Side-chain changes in a nanobody modelled against GMP synthase

An arginine projects from a helix of the target, GMP synthase (glutamine-hydrolyzing), near a strand bearing tyrosine and phenylalanine. Nanobody variants were compared at this site. All structures and outcomes here came from prediction, and none was measured.

Target sequence: MERKKCVLIGEVAAEKVKIVQEADAIYREEVAKAGVEGLGQYFAALTNMRSVGVMGDGRNYDYAIALRAVMTSDFMTAESAQLPWEVLQKTTSRIVNEVKGVNRVLYDCTGKPPATIEWE

Starting nanobody: EVQLVESGGGLVQAGGSLRLSCAASGFTLSIYTTDWYRQAPGKQRVVVASILITGRLIYSNSVKGRFTISRDNAKNTVYLQMNSLKPEDTAVYYCAALKANVDGSLALYWGQGTQVTVSS

Co-folded model of the target and the binder:
Amino acid sequence: MERKKCVLIGEVAAEKVKIVQEADAIYREEVAKAGVEGLGQYFAALTNMRSVGVMGDGRNYDYAIALRAVMTSDFMTAESAQLPWEVLQKTTSRIVNEVKGVNRVLYDCTGKPPATIEWE
Amino acid sequence: EVQLVESGGGLVQAGGSLRLSCAASGFTLSIYTTDWYRQAPGKQRVVVASILITGRLIYSNSVKGRFTISRDNAKNTVYLQMNSLKPEDTAVYYCAALKANVDGSLALYWGQGTQVTVSS
Repeated sequence: MERKKCVLIGEVAAEKVKIVQEADAIYREEVAKAGVEGLGQYFAALTNMRSVGVMGDGRNYDYAIALRAVMTSDFMTAESAQLPWEVLQKTTSRIVNEVKGVNRVLYDCTGKPPATIEWE
Repeated sequence: EVQLVESGGGLVQAGGSLRLSCAASGFTLSIYTTDWYRQAPGKQRVVVASILITGRLIYSNSVKGRFTISRDNAKNTVYLQMNSLKPEDTAVYYCAALKANVDGSLALYWGQGTQVTVSS
């Protein structure tokens, strides 16, 4: 029992890493394709958010991906970047359709302060 | 301990070339997305080139055709070959590595930067 639980936990961790890497690659590709300039630090990250349907879609756990992009002249302050809406829409469509297990994409509009650039 | 160390900056005349190096210790660069950023005085830090974990290369429009990012896995080092340099390329250049953590979060590691100055 405990040995199987540990193996399952490891499998979930590997799945999460794959999800994050695929989402981040898509995000970076769409930003580059659109010719977005002047962007500072940006990345996609997996949130802790889980969405389980009322019907119990327990076979597929759906995650939310958060997109982050900031403009900064130093590491002490940063403003959320105003990405073109079409870049966000195209990135969202691709992530939801191409990355298994993601059904929601968010954009972090928060500055530093009050938040950090990273979530954890 | 994870470290990124940039080198190869200096003073060069317009039209000249420089090769920047970003050497990593404590982790293997080939399984991370690696970026080159630059920051001119009073300006925001912006990405200029990326090498994705898939090996795909991405460039900003301002450097496309002049700069080349590459990776030497044996030396655990990423390079930025800068040709046809212009005074507007003057900046501190930083390398950064993006790490996907087991919990799905991302960590971004920065080097200390190396100064590039292009004289007219």

Residues were numbered sequentially along each chain, without an antibody scheme. In the starting design, target Arg28 formed a salt bridge with binder Asp35 and lay against binder Thr33 and Ile58. The binder's CDR2 loop met the same helix, CDR3 covered target Phe43, and the framework reached target Glu37 to Tyr42 and a patch around Thr72.

I58L+L106F was predicted to be harmless, roughly matching the start. In CDR2, Leu58 retained isoleucine's contact with target Arg28 and added Glu29. In CDR3, Phe106 stayed against target Phe43 but lost Ala45. The framework gained a hydrogen bond to the target's Gly40 backbone while losing Thr72 and Ser73, so gains and losses may have cancelled. The start remained the best design so far.

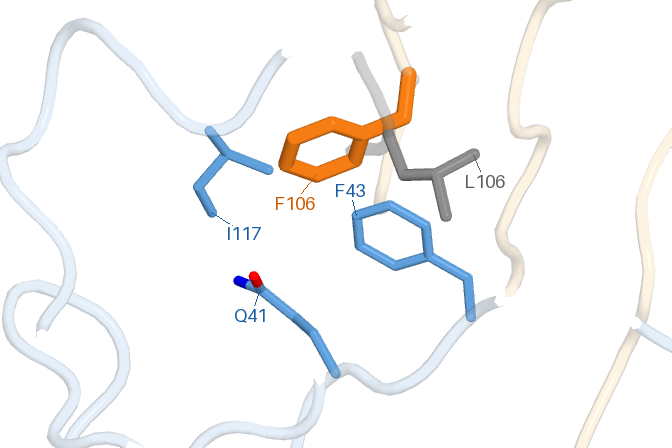
L106F near target Gln41, Phe43 and Ile117, with the old binder laid onto the new pose; close-ups show the old side chain in gray, the new in orange and target residues in blue. Throughout, dashed lines are the polar contacts of just the one model drawn; the description keeps to bonds found in a majority of the models.

L52D underperformed the start by a wide margin in silico. Leu52, in CDR2, had only grazed target Arg28, and the variant could not be placed reliably. The nearby positive charge evidently did not make aspartate suitable, perhaps because the position needed a nonpolar side chain.

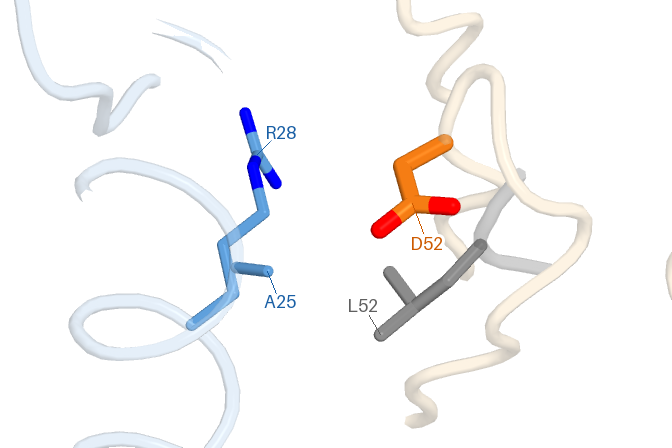
L52D beside target Ala25 and Arg28.

L52W+I53Y was predicted to be harmful and was dropped. Binder Leu52 had brushed target Arg28 and binder Ile53 had rested on target Gln21, but the variant gave no dependable pose. Two aromatic rings may have crowded CDR2 against the helix, although neither change was isolated.

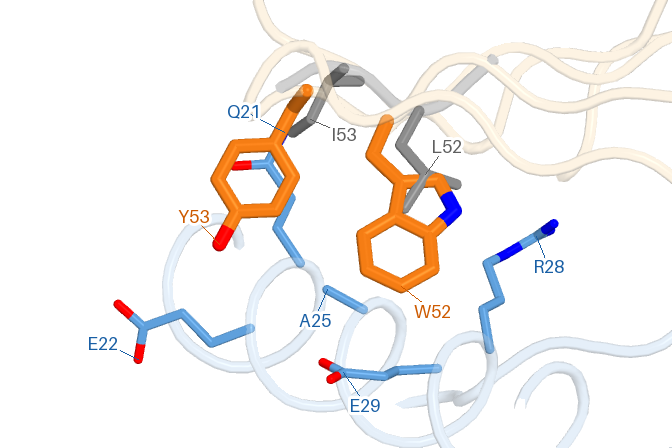
L52W+I53Y along target Gln21, Glu22, Ala25, Arg28 and Glu29.

D35A+I58G greatly underperformed the start in silico. It removed both the CDR1 carboxylate that paired with target Arg28 and the CDR2 side chain that lay against it, leaving the pose uncertain. Loss of charge pairing and nonpolar cover around the arginine was a plausible cause, but their shares could not be separated.

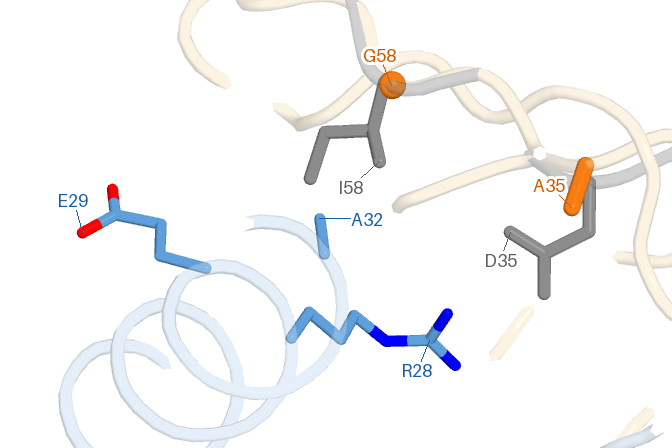
D35A+I58G near target Arg28, Glu29 and Ala32, with the variant laid onto the earlier design's pose.

I58Y was predicted to be harmful relative to the start. Binder Ile58 had leaned on target Arg28, whereas tyrosine yielded no trustworthy complex. Together with the paired leucine and glycine variants, this suggested a preference for a medium-sized aliphatic side chain.

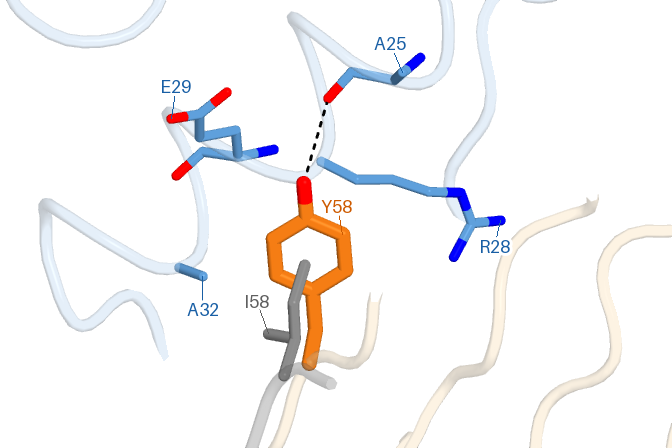
I58Y beside target Ala25, Arg28, Glu29 and Ala32.

G104D underperformed the start in silico. Gly104, in CDR3, had lightly touched target Ala45 and Leu46, and the variant's placement was unreliable. Adding a side chain may have restricted the loop's backbone or brought a charge too near these nonpolar residues.

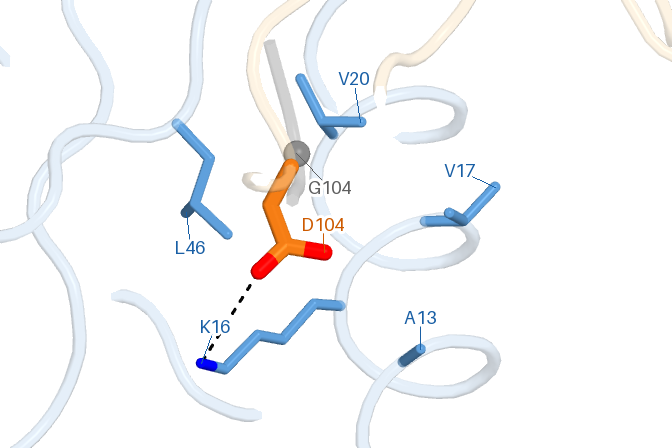
G104D with target Ala13, Lys16, Val17, Val20 and Leu46.

T33Y+V102I was predicted to be harmful, so the start was again retained. Thr33 in CDR1 had contacted target Arg28, and Val102 in CDR3 had contacted target Ala13. Both changes added bulk, but without a credible pose, crowding could not be established at either position.

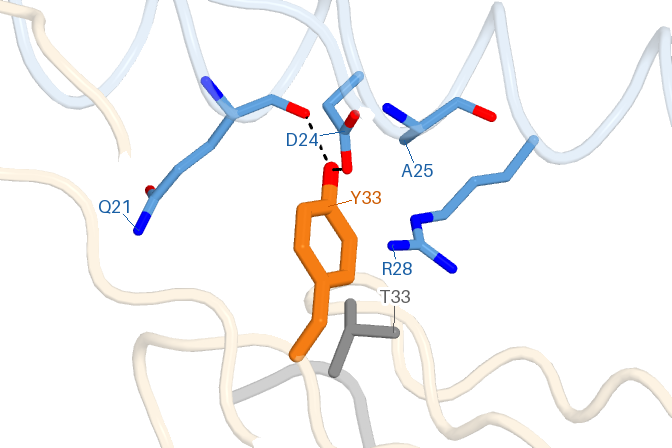
T33Y near target Gln21, Asp24, Ala25 and Arg28.

L108Q outperformed the start in silico and became the best design so far. Leu108, in CDR3, had scarcely reached target Gln41, whereas glutamine formed a hydrogen bond with it. An amide can both donate and accept such bonds, which probably suited this polar neighbour and outweighed the lost contact between binder Leu106 and target Ala45.

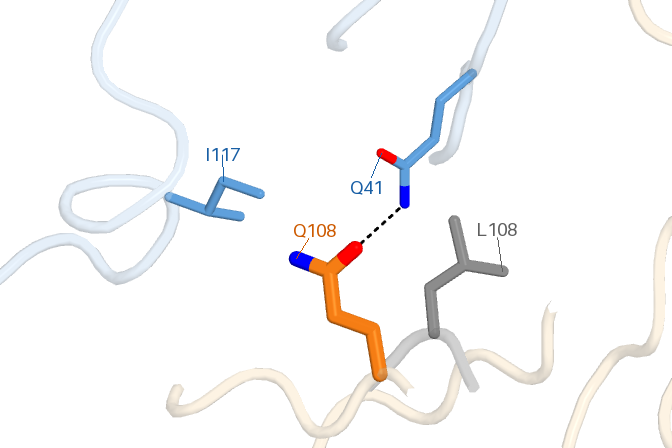
L108Q beside target Gln41 and Ile117.

I53V, added to the L108Q design, was predicted to be helpful and was carried forward. Both isoleucine and the shorter valine at this CDR2 position lay against target Gln21, so the contacts did not explain the gain.

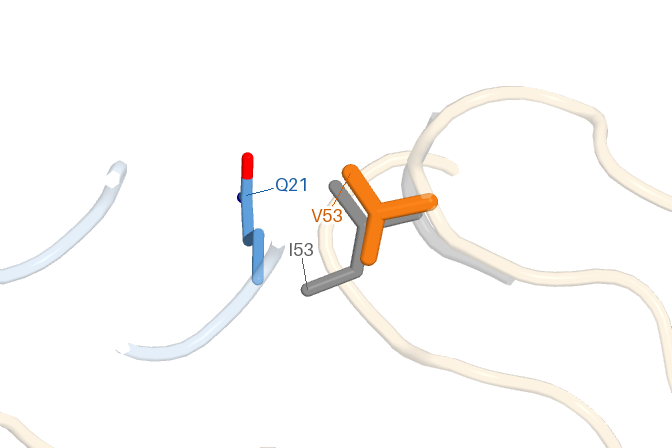
I53V next to target Gln21.

L106M performed about as well in silico as the best design so far and was not kept. Binder Leu106 had contacted target Phe43 and Glu118; the flexible methionine held Phe43 and reached Val20 and Asp24 instead of Glu118. Other gains included a backbone hydrogen bond from binder Gly104 to target Leu46, but binder Val102 left target Lys16 and Val17. The interface appeared to have traded contacts without net benefit.

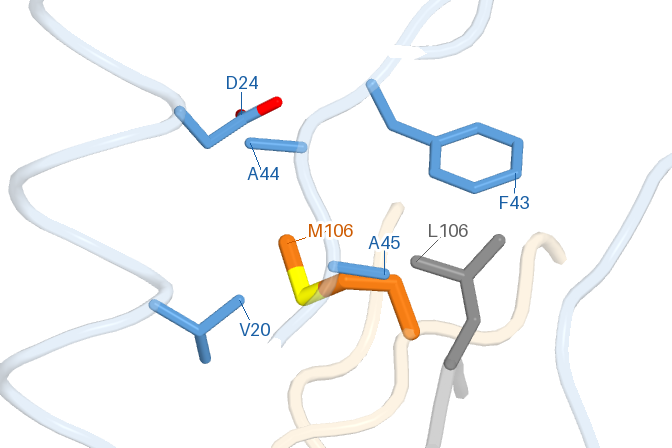
L106M among target Val20, Asp24, Phe43 and Ala45, with the old binder laid onto the new pose.

V102D was predicted to be harmless but offered no advantage and was set aside. Binder Val102 had rested against target Lys16 and Val17, while aspartate only skimmed Ala13. The pose shifted, and binder Leu106 lost target Phe43 and Glu118. New contacts along the target helix, at Gln21, Arg28 and Ala32, may have compensated.

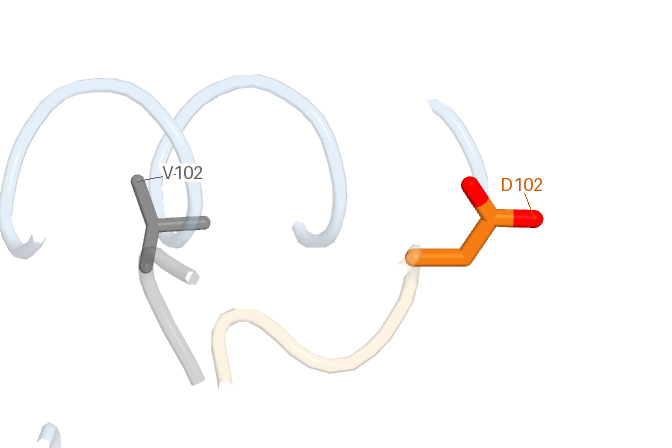
V102D with the old binder laid onto the new pose and no target residue close enough to be drawn.

G104T underperformed the best design so far in silico. The backbone of binder Gly104 had been hydrogen-bonded to that of target Glu120, whereas threonine made only marginal contact with Trp119 and Glu120. Gains elsewhere, including a salt bridge from binder Asp103 to target Lys16, did not make up the difference. As with G104D, the loop seemed to need glycine's small size or backbone freedom.

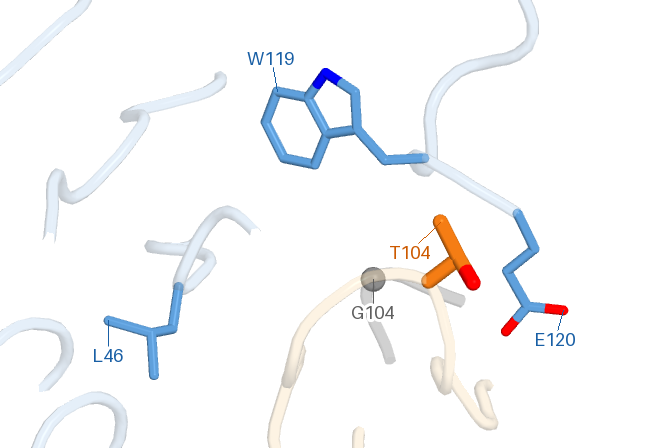
G104T near target Leu46, Trp119 and Glu120.

T33S was predicted to be harmful and was discarded. In this background, threonine and serine at the CDR1 position both made only glancing contact with target Asp24 and Arg28. The contacts left the cost of removing a methyl group unexplained.

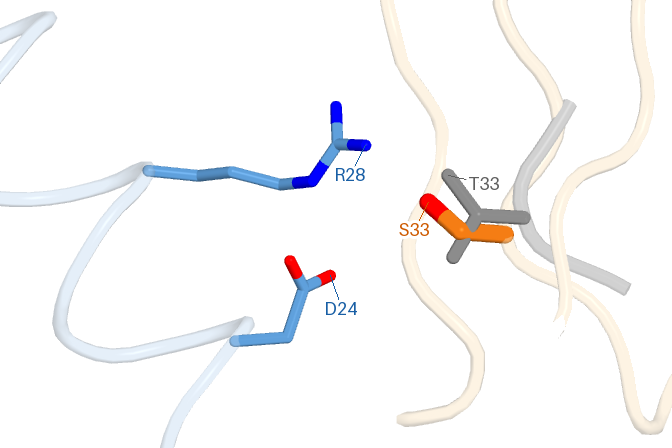
T33S beside target Asp24 and Arg28.

With L98W, the nanobody underperformed the best design so far in silico. Leu98, in CDR3, had sat against target Phe43. Tryptophan preserved that contact and extended to target Asp24, but binder Val102 lost target Val17. The large ring may have disturbed the seating of the rest of the loop.

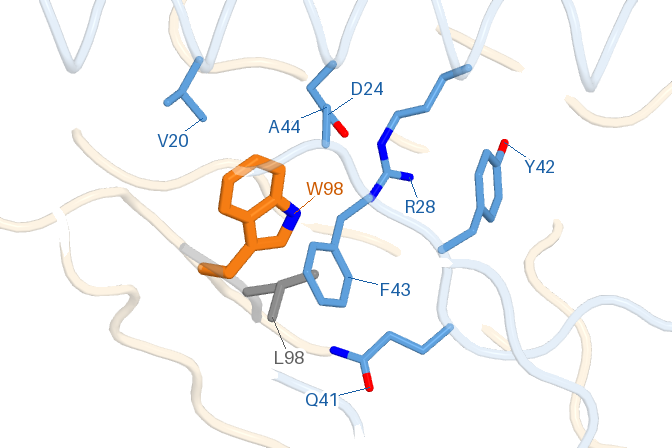
L98W among target Val20, Asp24, Arg28, Gln41 and Phe43.

S105G+L106A outperformed the best design so far by a large margin in silico, and both changes were carried forward. In CDR3, Ser105 had lain against target Glu120, while glycine only brushed Glu118 and Glu120. Binder Ala106 kept leucine's contact with target Phe43 but gave up Glu118. The pose shifted: binder Thr33 met target Arg28, and binder Gln44 and Arg45 engaged target Gly38, the latter through a backbone hydrogen bond. Meanwhile, the framework lost packing against target Gly40 and Gln41 and a hydrogen bond to Ser73. A slimmer loop may have let the nanobody settle differently, although neither change could be credited alone.

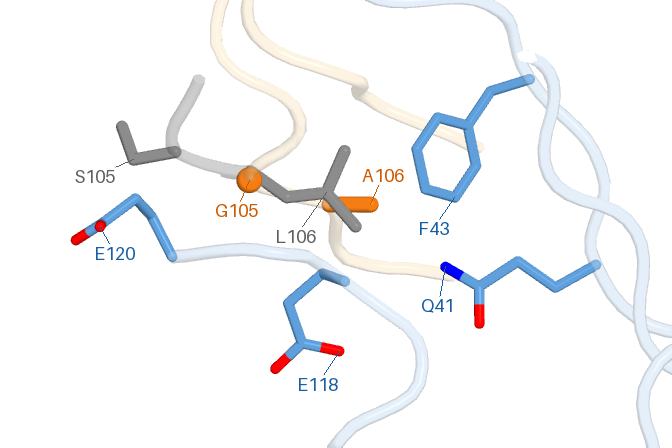
S105G+L106A near target Gln41, Phe43, Glu118 and Glu120.

L52A was predicted to be very harmful in this new background and was not kept. Binder Leu52 now rested on target Ala25, which alanine hardly reached. The pose moved, adding contacts at target Val20 and Gln21 but breaking framework contacts with target Glu37 and Gly38. Leucine may therefore have served as a nonpolar support that set the binder's position on the helix.

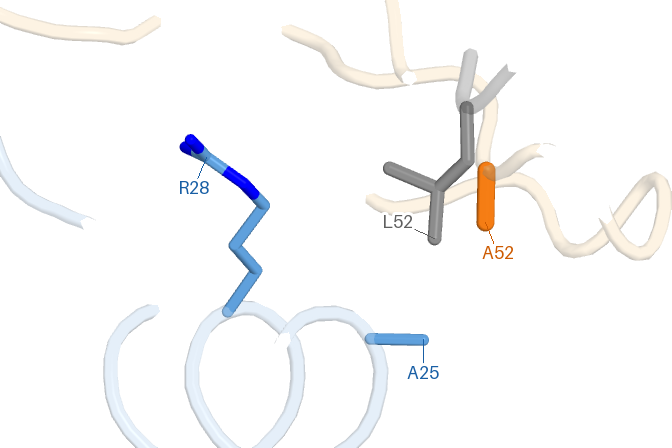
L52A beside target Ala25 and Arg28.

R56H was predicted to be harmless, leaving the best design so far unchanged. Arg56, in CDR2, had contacted target Ala25 and formed a salt bridge with Glu29, but also lay near the positive charge of target Arg94. Histidine made a hydrogen bond to Glu29 instead. Relief from repulsion may have balanced the lost salt bridge and packing.

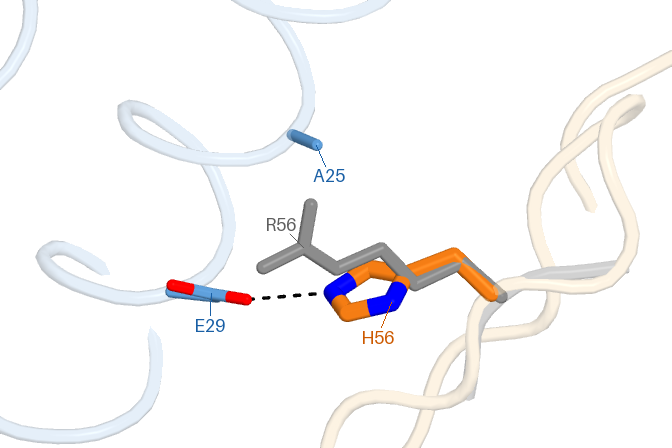
R56H near target Ala25 and Glu29.

L98F+A100I underperformed the best design so far in silico. In CDR3, Leu98 had contacted target Gln41 and Phe43, and phenylalanine retained only Gln41. Binder position 100 touched target Phe43 as either alanine or isoleucine, but binder Ala106 lost its contact with that ring. Although binder Gln44 gained target Glu37, the added bulk appeared to spoil the fit around Phe43, consistent with the outcome of L98W.

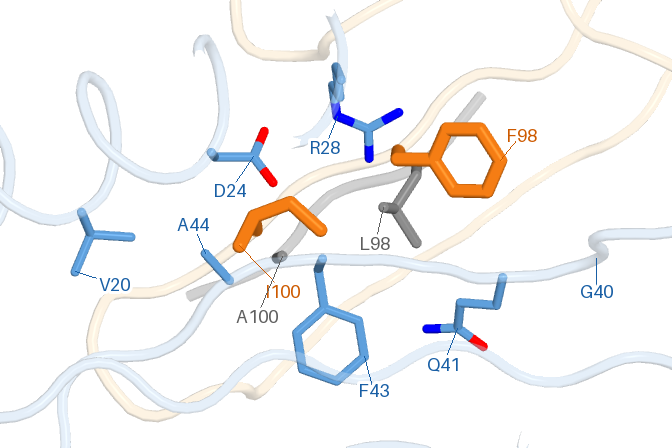
L98F+A100I among target Val20, Asp24, Gln41 and Phe43.

L52G was predicted to be very harmful compared with the best design so far. Where binder Leu52 had met target Ala25, glycine had no persistent contact. Binder Ile58 picked up Ala25, while binder Thr54 lost target Gln21. The result supported the inference that this position needed a nonpolar side chain of about leucine's size.

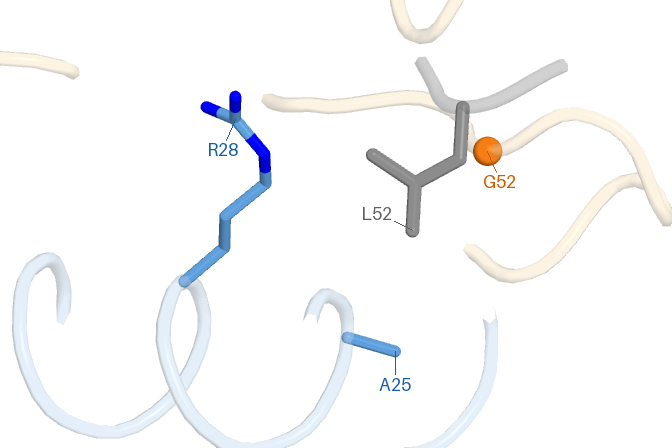
L52G beside target Ala25 and Arg28.

The best design overall carried I53V+S105G+L106A+L108Q. It far outperformed the start in silico, and its interface was predicted with confidence.

Final nanobody: EVQLVESGGGLVQAGGSLRLSCAASGFTLSIYTTDWYRQAPGKQRVVVASILVTGRLIYSNSVKGRFTISRDNAKNTVYLQMNSLKPEDTAVYYCAALKANVDGGAAQYWGQGTQVTVSS

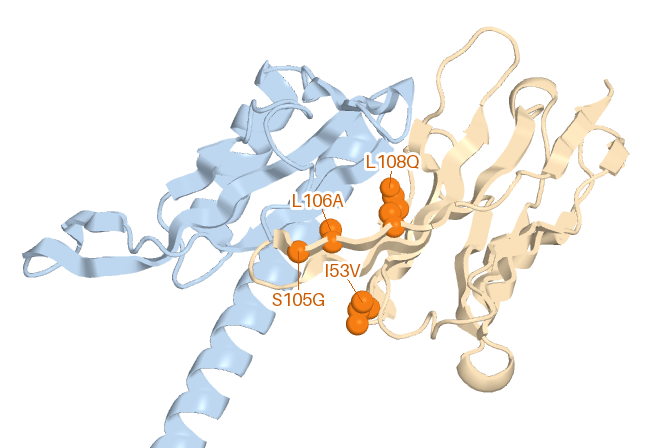
The whole final complex, with the target in pale blue, the binder in pale orange and side chains that differ from the start as orange spheres.

Along the target helix, the predictions favored a binder that surrounded Arg28 with an acidic partner and moderate-sized side chains, supplied by Asp35, Thr33 and Ile58. The clearest preference was for binder Leu52 against target Ala25, with valine preferred to isoleucine beside it at position 53. Binder position 56 accepted either arginine or histidine as a polar partner for target Glu29.

Around target Phe43, the predictions favored compact nonpolar residues, namely binder Leu98, Ala100 and Ala106, with Gln108 providing an amide near target Gly40 and Gln41. Glycine was preferred at binder position 104, while Gly105 and Ala106 were supported as a pair. Binder Val102, which tolerated aspartate in an earlier pose, and framework hydrogen bonds to the target backbone at Gly38 and Gly40 extended the interface. The changes to avoid in the binder were shortening or charging Leu52, trimming Thr33, stripping Asp35 and Ile58 together, adding a side chain at 104, and placing aromatic rings at 58 or 98.